# Nanobody substitutions at the surface of a bacterial DUF374 protein

The nanobody covers a patch of a bacterial DUF374 domain-containing protein where the end of a helix meets several loops, presenting aliphatic side chains, exposed backbone and basic residues.

Target: MKIRSPFLVKTLGFTIACFVRSWISTIFYRYMPETINYDPNQPNLKNRYIYIFWHENLLMPAYHYGNPNISVLISNHSDGEMIAQACKHLGFSLVRGSSTRGGIEAMRNMVKLSKAGGHIAITPDGPKGPRGVIQQGVIYLAAKTGLPIIPLGFAYSSVKRANSWDKFVIPNPFSKVIMVTTPEINIPPEIDKDSLQHHLDHVQNELDRATSIAESILLGKMNKVA

Starting nanobody: QVQLQESGGGLVQPGGSLRLSCAASGSIDSIVLMGWYRQVPGKERELVATINGYDNTYFADSARGRFTISRGNAKNTVYLQMNNLKPEDTAVYYCWSFLDTDGPPDTWGQGTQVTVSS

Numbering is sequential along each chain and follows no antibody scheme. All structures are modeled, and every effect on binding is a prediction drawn from them.

At the start, binder Leu33, Leu47 and Trp96 surround target Ala116, whose backbone hydrogen-bonds to binder Thr50. Binder Phe98 lies against target Asn109, Lys112 and Leu113, and binder Asp106 forms a salt bridge with that lysine. CDR2 reaches the target loop from Asn67 to Asn69. Each mutant is built on, and compared with, the best design so far, called the working design.

## 1. G53S and D100L

For G53S with D100L, predicted binding is much lower, and no reliable pose emerges. Binder Gly53 in CDR2 has no lasting target contact, while Asp100 in CDR3 rests against target Leu94. Serine restricts backbone flexibility and leucine removes a charge near target Arg96; either could be responsible.

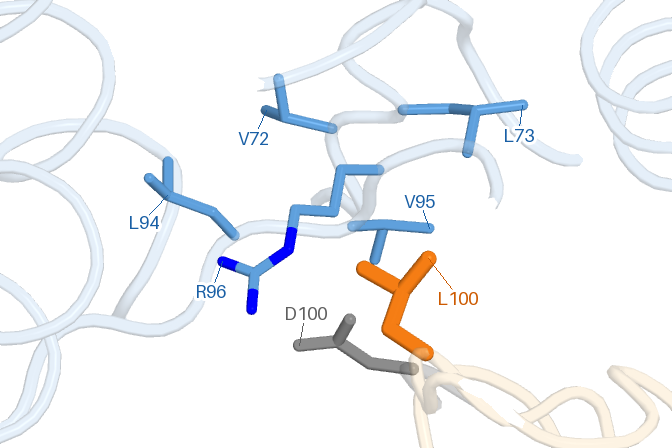
D100L is overlaid on the earlier pose near target Leu94, Val95 and Arg96, with the old side chain gray, the new one orange and target residues blue. The close-ups each come from a single predicted structure, whose polar contacts are dashed; the description keeps to bonds found in a majority of the models.

## 2. N56R and D100L

Against the working design, N56R with D100L is computed to be strongly negative for binding. Binder Asn56 in CDR2 only grazes target Pro40 and Asn69, and the mutant cannot be placed with confidence. Both mutants so far share D100L, which suggests, without proving, that a hydrophobic residue suits this position poorly.

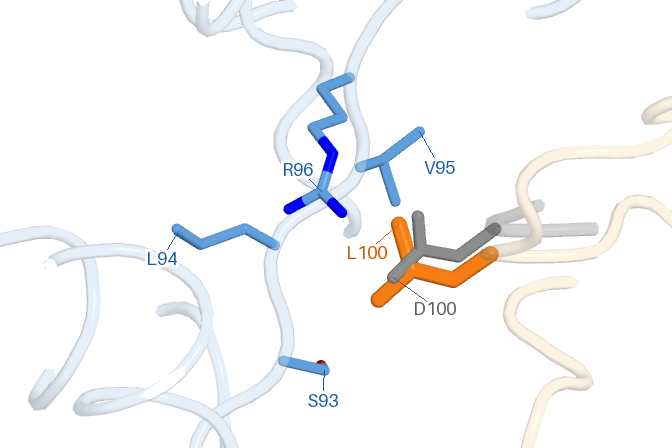
D100L is overlaid on the earlier pose beside target Ser93, Leu94 and Arg96.

## 3. V32N and T101R

The V32N and T101R mutant shows a large loss of predicted affinity, with an uncertain pose. Binder Val32 in CDR1 brushes target Ser71, and Thr101 in CDR3 brushes target Arg96. Such faint contacts explain little, although a new arginine might be repelled by Arg96.

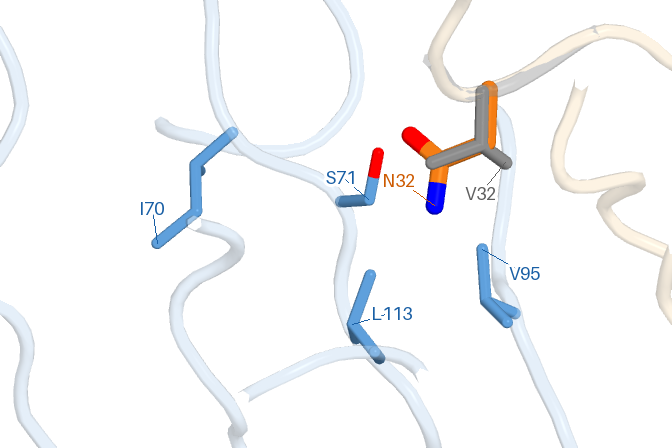
V32N is overlaid on the earlier pose near target Ile70, Ser71 and Val95.

## 4. Y54R and T101Y

Carrying Y54R and T101Y, the modeled complex appears more stable than that of the working design. Binder Tyr54 in CDR2 lies against target Asn67 and Pro68 and hydrogen-bonds to the Asn67 backbone. Arg54 gives up that bond and settles against Pro68 and Asn69. Binder Tyr101, like the threonine it replaces, only skims target Arg96.

A flexible side chain may follow the target loop more easily than a ring, but the contacts do not clearly explain the gain or assign it to one substitution. Both are carried forward.

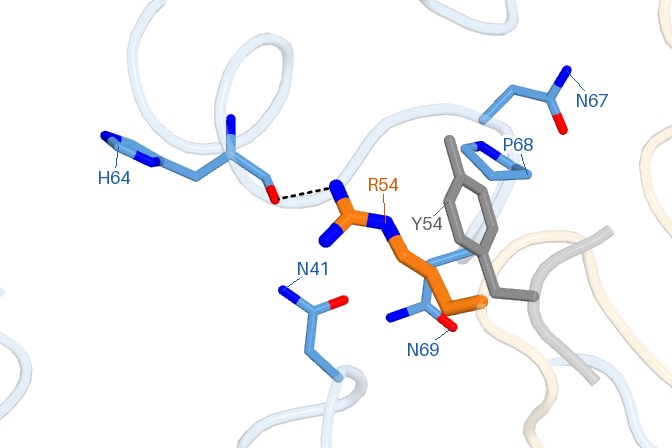
Y54R is shown with target Asn67, Pro68 and Asn69.

## 5. G53S and N56R

With G53S and N56R, binding is predicted to be far lower, and the nanobody adopts a different pose. Binder position 53 still lacks a lasting contact. Binder Asn56 now sits at the fringe of target Pro40, Gln42 and Arg48, whereas Arg56 forms a salt bridge with target Glu34, close to the like charge of target Arg209. A salt bridge gained in another pose evidently need not make up for the original fit.

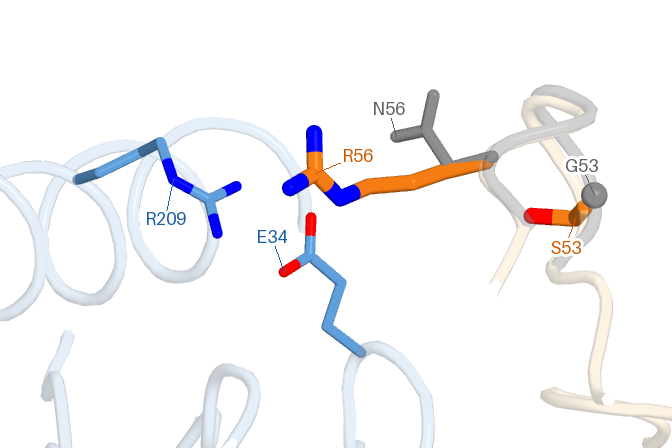
N56R and G53S are shown with target Glu34 and Arg209, with the earlier binder overlaid on the new pose.

## 6. N56R and D100L

Computed against the updated working design, N56R with D100L is strongly negative for binding and yields no dependable pose. Binder Asn56 has only marginal contacts to lose, but Asp100 now lies against target Ser93 and hydrogen-bonds to the backbone of target Leu94. Leucine's side chain cannot hydrogen-bond, which may contribute.

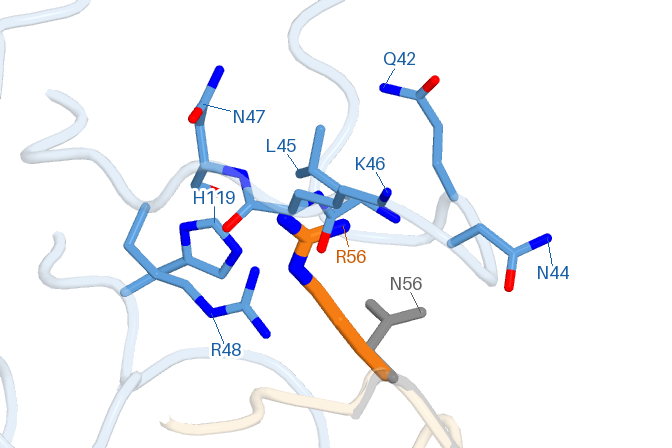
N56R is overlaid on the earlier pose near target Gln42, Lys46, Arg48 and His119.

## 7. N56R and L99V

The mutant combining N56R and L99V loses much of its predicted affinity, and its placement is unresolved. Binder Asn56 is peripheral, and Leu99 in CDR3 has no persistent target contact, so lost contacts do not explain the result. A β-branched valine might alter the shape of CDR3.

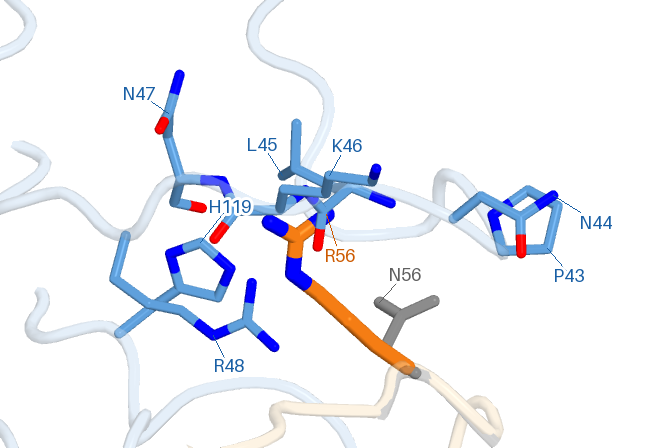
N56R is overlaid on the earlier pose near target Pro43, Lys46, Arg48 and His119.

## 8. F98I and D106Y

With F98I and D106Y, the complex appears far less stable in the model, which finds no trustworthy pose. Both CDR3 positions face the target helix: binder Phe98 covers target Asn109, Lys112 and Leu113, and binder Asp106 pairs with Lys112. Isoleucine lacks the broad ring and tyrosine lacks the charge, so two holds on the same lysine probably weaken together.

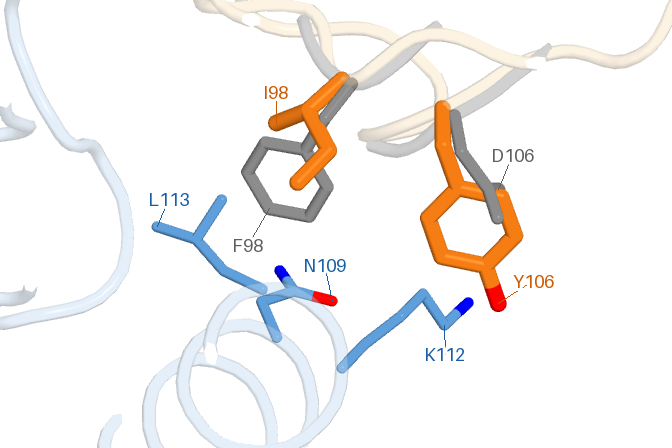
F98I and D106Y are overlaid on the earlier pose against target Asn109, Lys112 and Leu113.

## 9. T50I and T57E

For T50I with T57E, expected binding is much lower and the pose is uncertain. In CDR2, binder Thr50 fits against target Ala116 and hydrogen-bonds to its backbone; isoleucine adds bulk and has no hydroxyl. Binder Thr57 bonds to target Arg48 through its own backbone, which glutamate could also do. Position 50 is thus the likelier cause, though it is not isolated.

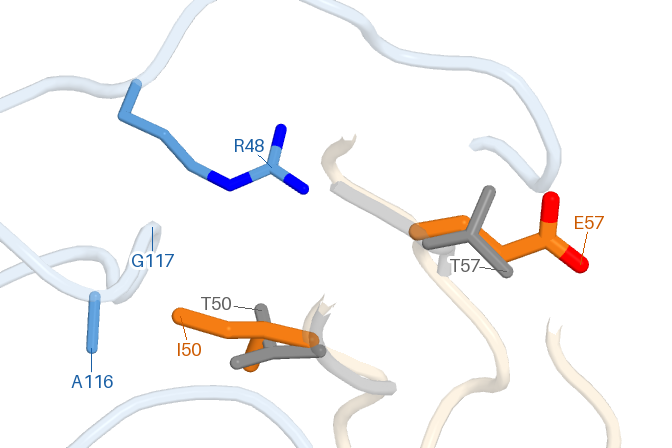
T50I and T57E are overlaid on the earlier pose near target Arg48, Ala116 and Gly117.

## 10. L33T and G53L

Relative to the working design, L33T with G53L is computed to be highly unfavorable for binding, with no convincing pose. Binder Leu33 in CDR1 makes hydrophobic contact with target Leu113 and Ala116, which a shorter, polar threonine would probably reduce. Binder Gly53 has no stable contact, but its flexibility may matter to CDR2.

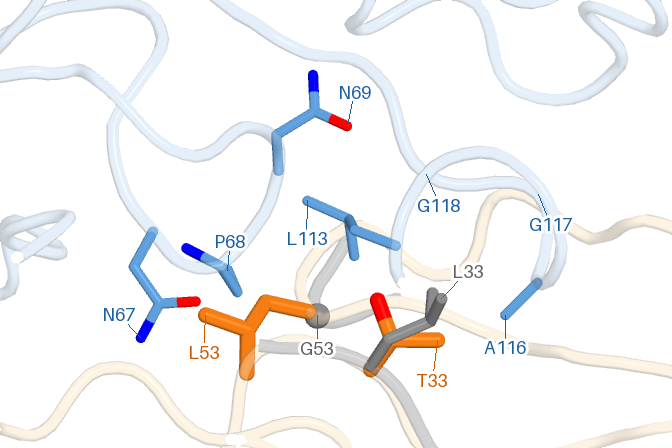
L33T and G53L are overlaid on the earlier pose near target Pro68, Asn69, Leu113 and Ala116.

## 11. R54F and D100Q

The R54F and D100Q mutant suffers a large loss of predicted affinity, and its pose shifts. Binder Phe54 rests on target Asn67, whereas the arginine lies along Pro68 and Asn69. Binder Gln100 retains the hydrogen bond to the target Leu94 backbone and leans on Leu94 instead of Ser93. Both substitutions remove a charge, and phenylalanine offers the loop no polar group, but their effects cannot be separated.

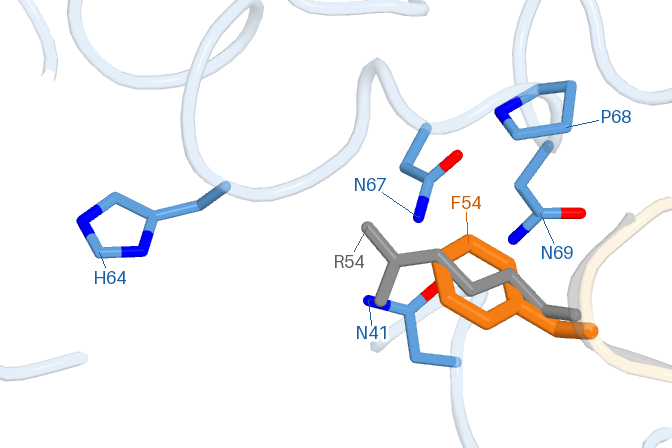
R54F is shown with target Asn67, Pro68 and Asn69.

## 12. T50F and N52F

Carrying T50F and N52F, the predicted complex appears much less stable and has no well-defined pose. Binder Thr50 bonds to the backbone of target Ala116, while Asn52, also in CDR2, only skirts target Pro68 and Asn69. Two rings probably crowd this region, and neither side chain can hydrogen-bond.

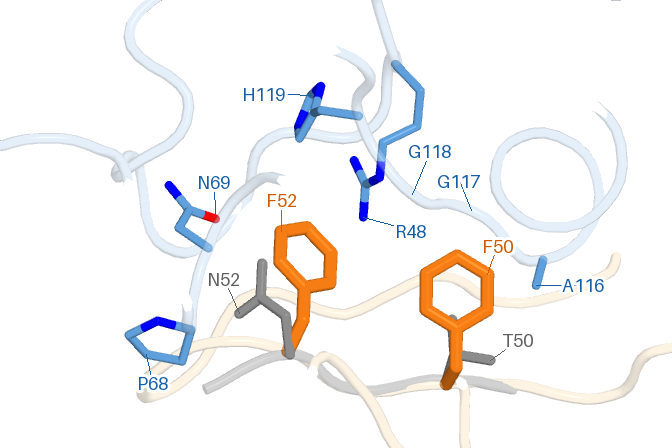
T50F and N52F are overlaid on the earlier pose near target Pro68, Asn69 and Ala116.

## 13. T50N and F98Y

For T50N with F98Y, modeled binding is far lower, and the pose is unreliable. Asparagine at binder position 50 is polar but may lack the geometry to reach the target Ala116 backbone as threonine does. Tyrosine at binder position 98 keeps the ring that meets target Asn109, Lys112 and Leu113, but adds a hydroxyl that could be costly to bury. Either modest change might disturb a close fit.

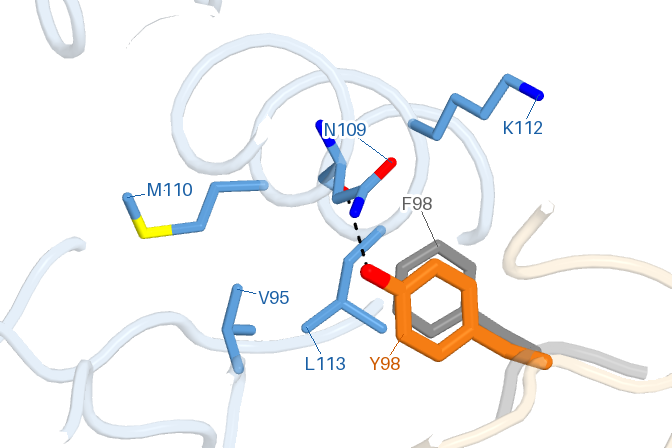
F98Y is shown with target Asn109, Lys112 and Leu113.

## 14. N52D and N56R

Compared with the working design, N52D with N56R is computed to be strongly positive for binding. Binder position 52 trades glancing contacts with target Pro68 and Asn69 for one with His119. Binder Arg56, replacing a peripheral asparagine, hydrogen-bonds to target Asn41 and the Tyr65 backbone and lies against His119. Binder Arg54 also gains a bond to the target Tyr63 backbone and contacts with Tyr65 and Gly66.

Because N56R fares poorly with its other partners, Asp52 may help position the two arginines or offset their charge, although neither substitution is tested alone. Both are retained.

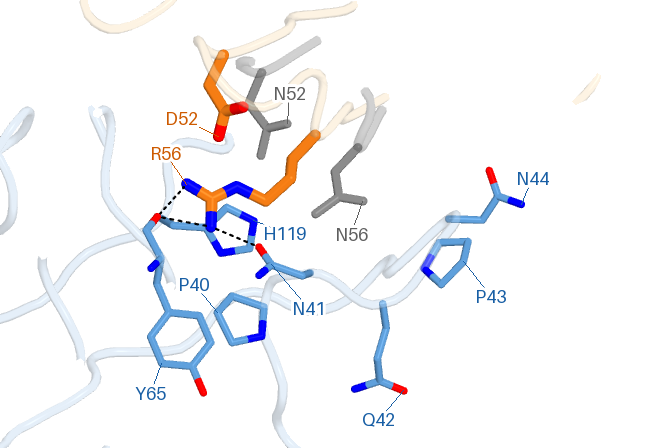
N52D and N56R are shown with target Pro40, Asn41, Tyr65 and His119.

## Final design and interface requirements

The best design overall carries N52D, Y54R, N56R and T101Y. It has a confidently modeled interface and is predicted to bind far better than the starting nanobody.

Final nanobody: QVQLQESGGGLVQPGGSLRLSCAASGSIDSIVLMGWYRQVPGKERELVATIDGRDRTYFADSARGRFTISRGNAKNTVYLQMNNLKPEDTAVYYCWSFLDYDGPPDTWGQGTQVTVSS

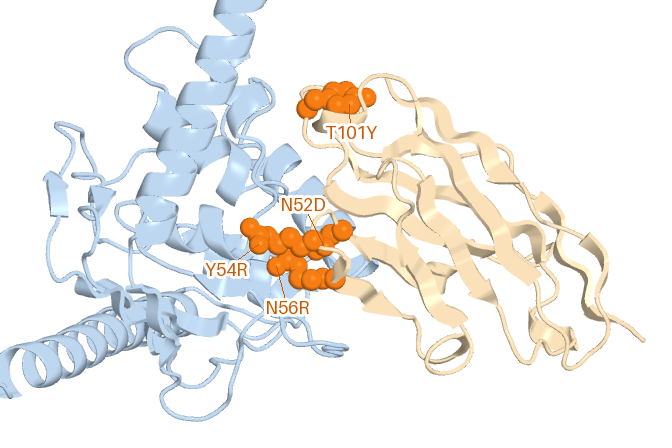
The final complex is shown with the target pale blue, the binder pale orange and the side chains that differ from the start as orange spheres.

On the target helix, the predictions favor hydrophobic binder residues (Leu33, Leu47 and Trp96) around target Ala116, with a small hydroxyl side chain, Thr50, bonding to its backbone. They also favor binder Phe98 across target Asn109, Lys112 and Leu113, and acidic side chains opposite basic ones: binder Asp106 pairs with target Lys112 and, in the final model, Asp100 with target Arg96.

On the target loops and the adjoining helix end, the predictions favor long hydrogen-bond donors, accompanied by binder Asp52. Binder Arg54 engages the target backbone from Tyr63 to Gly66, and Arg56 reaches target Asn41, Tyr65 and His119. Binder Thr57 and Tyr58 support the interface at target Arg48.

The predictions disfavor mutants that replace binder Thr50, Gly53 or Phe98, shorten Leu33, or neutralize Asp100 or Asp106. Since all substitutions come in pairs, these cautions apply most firmly to the combinations tested.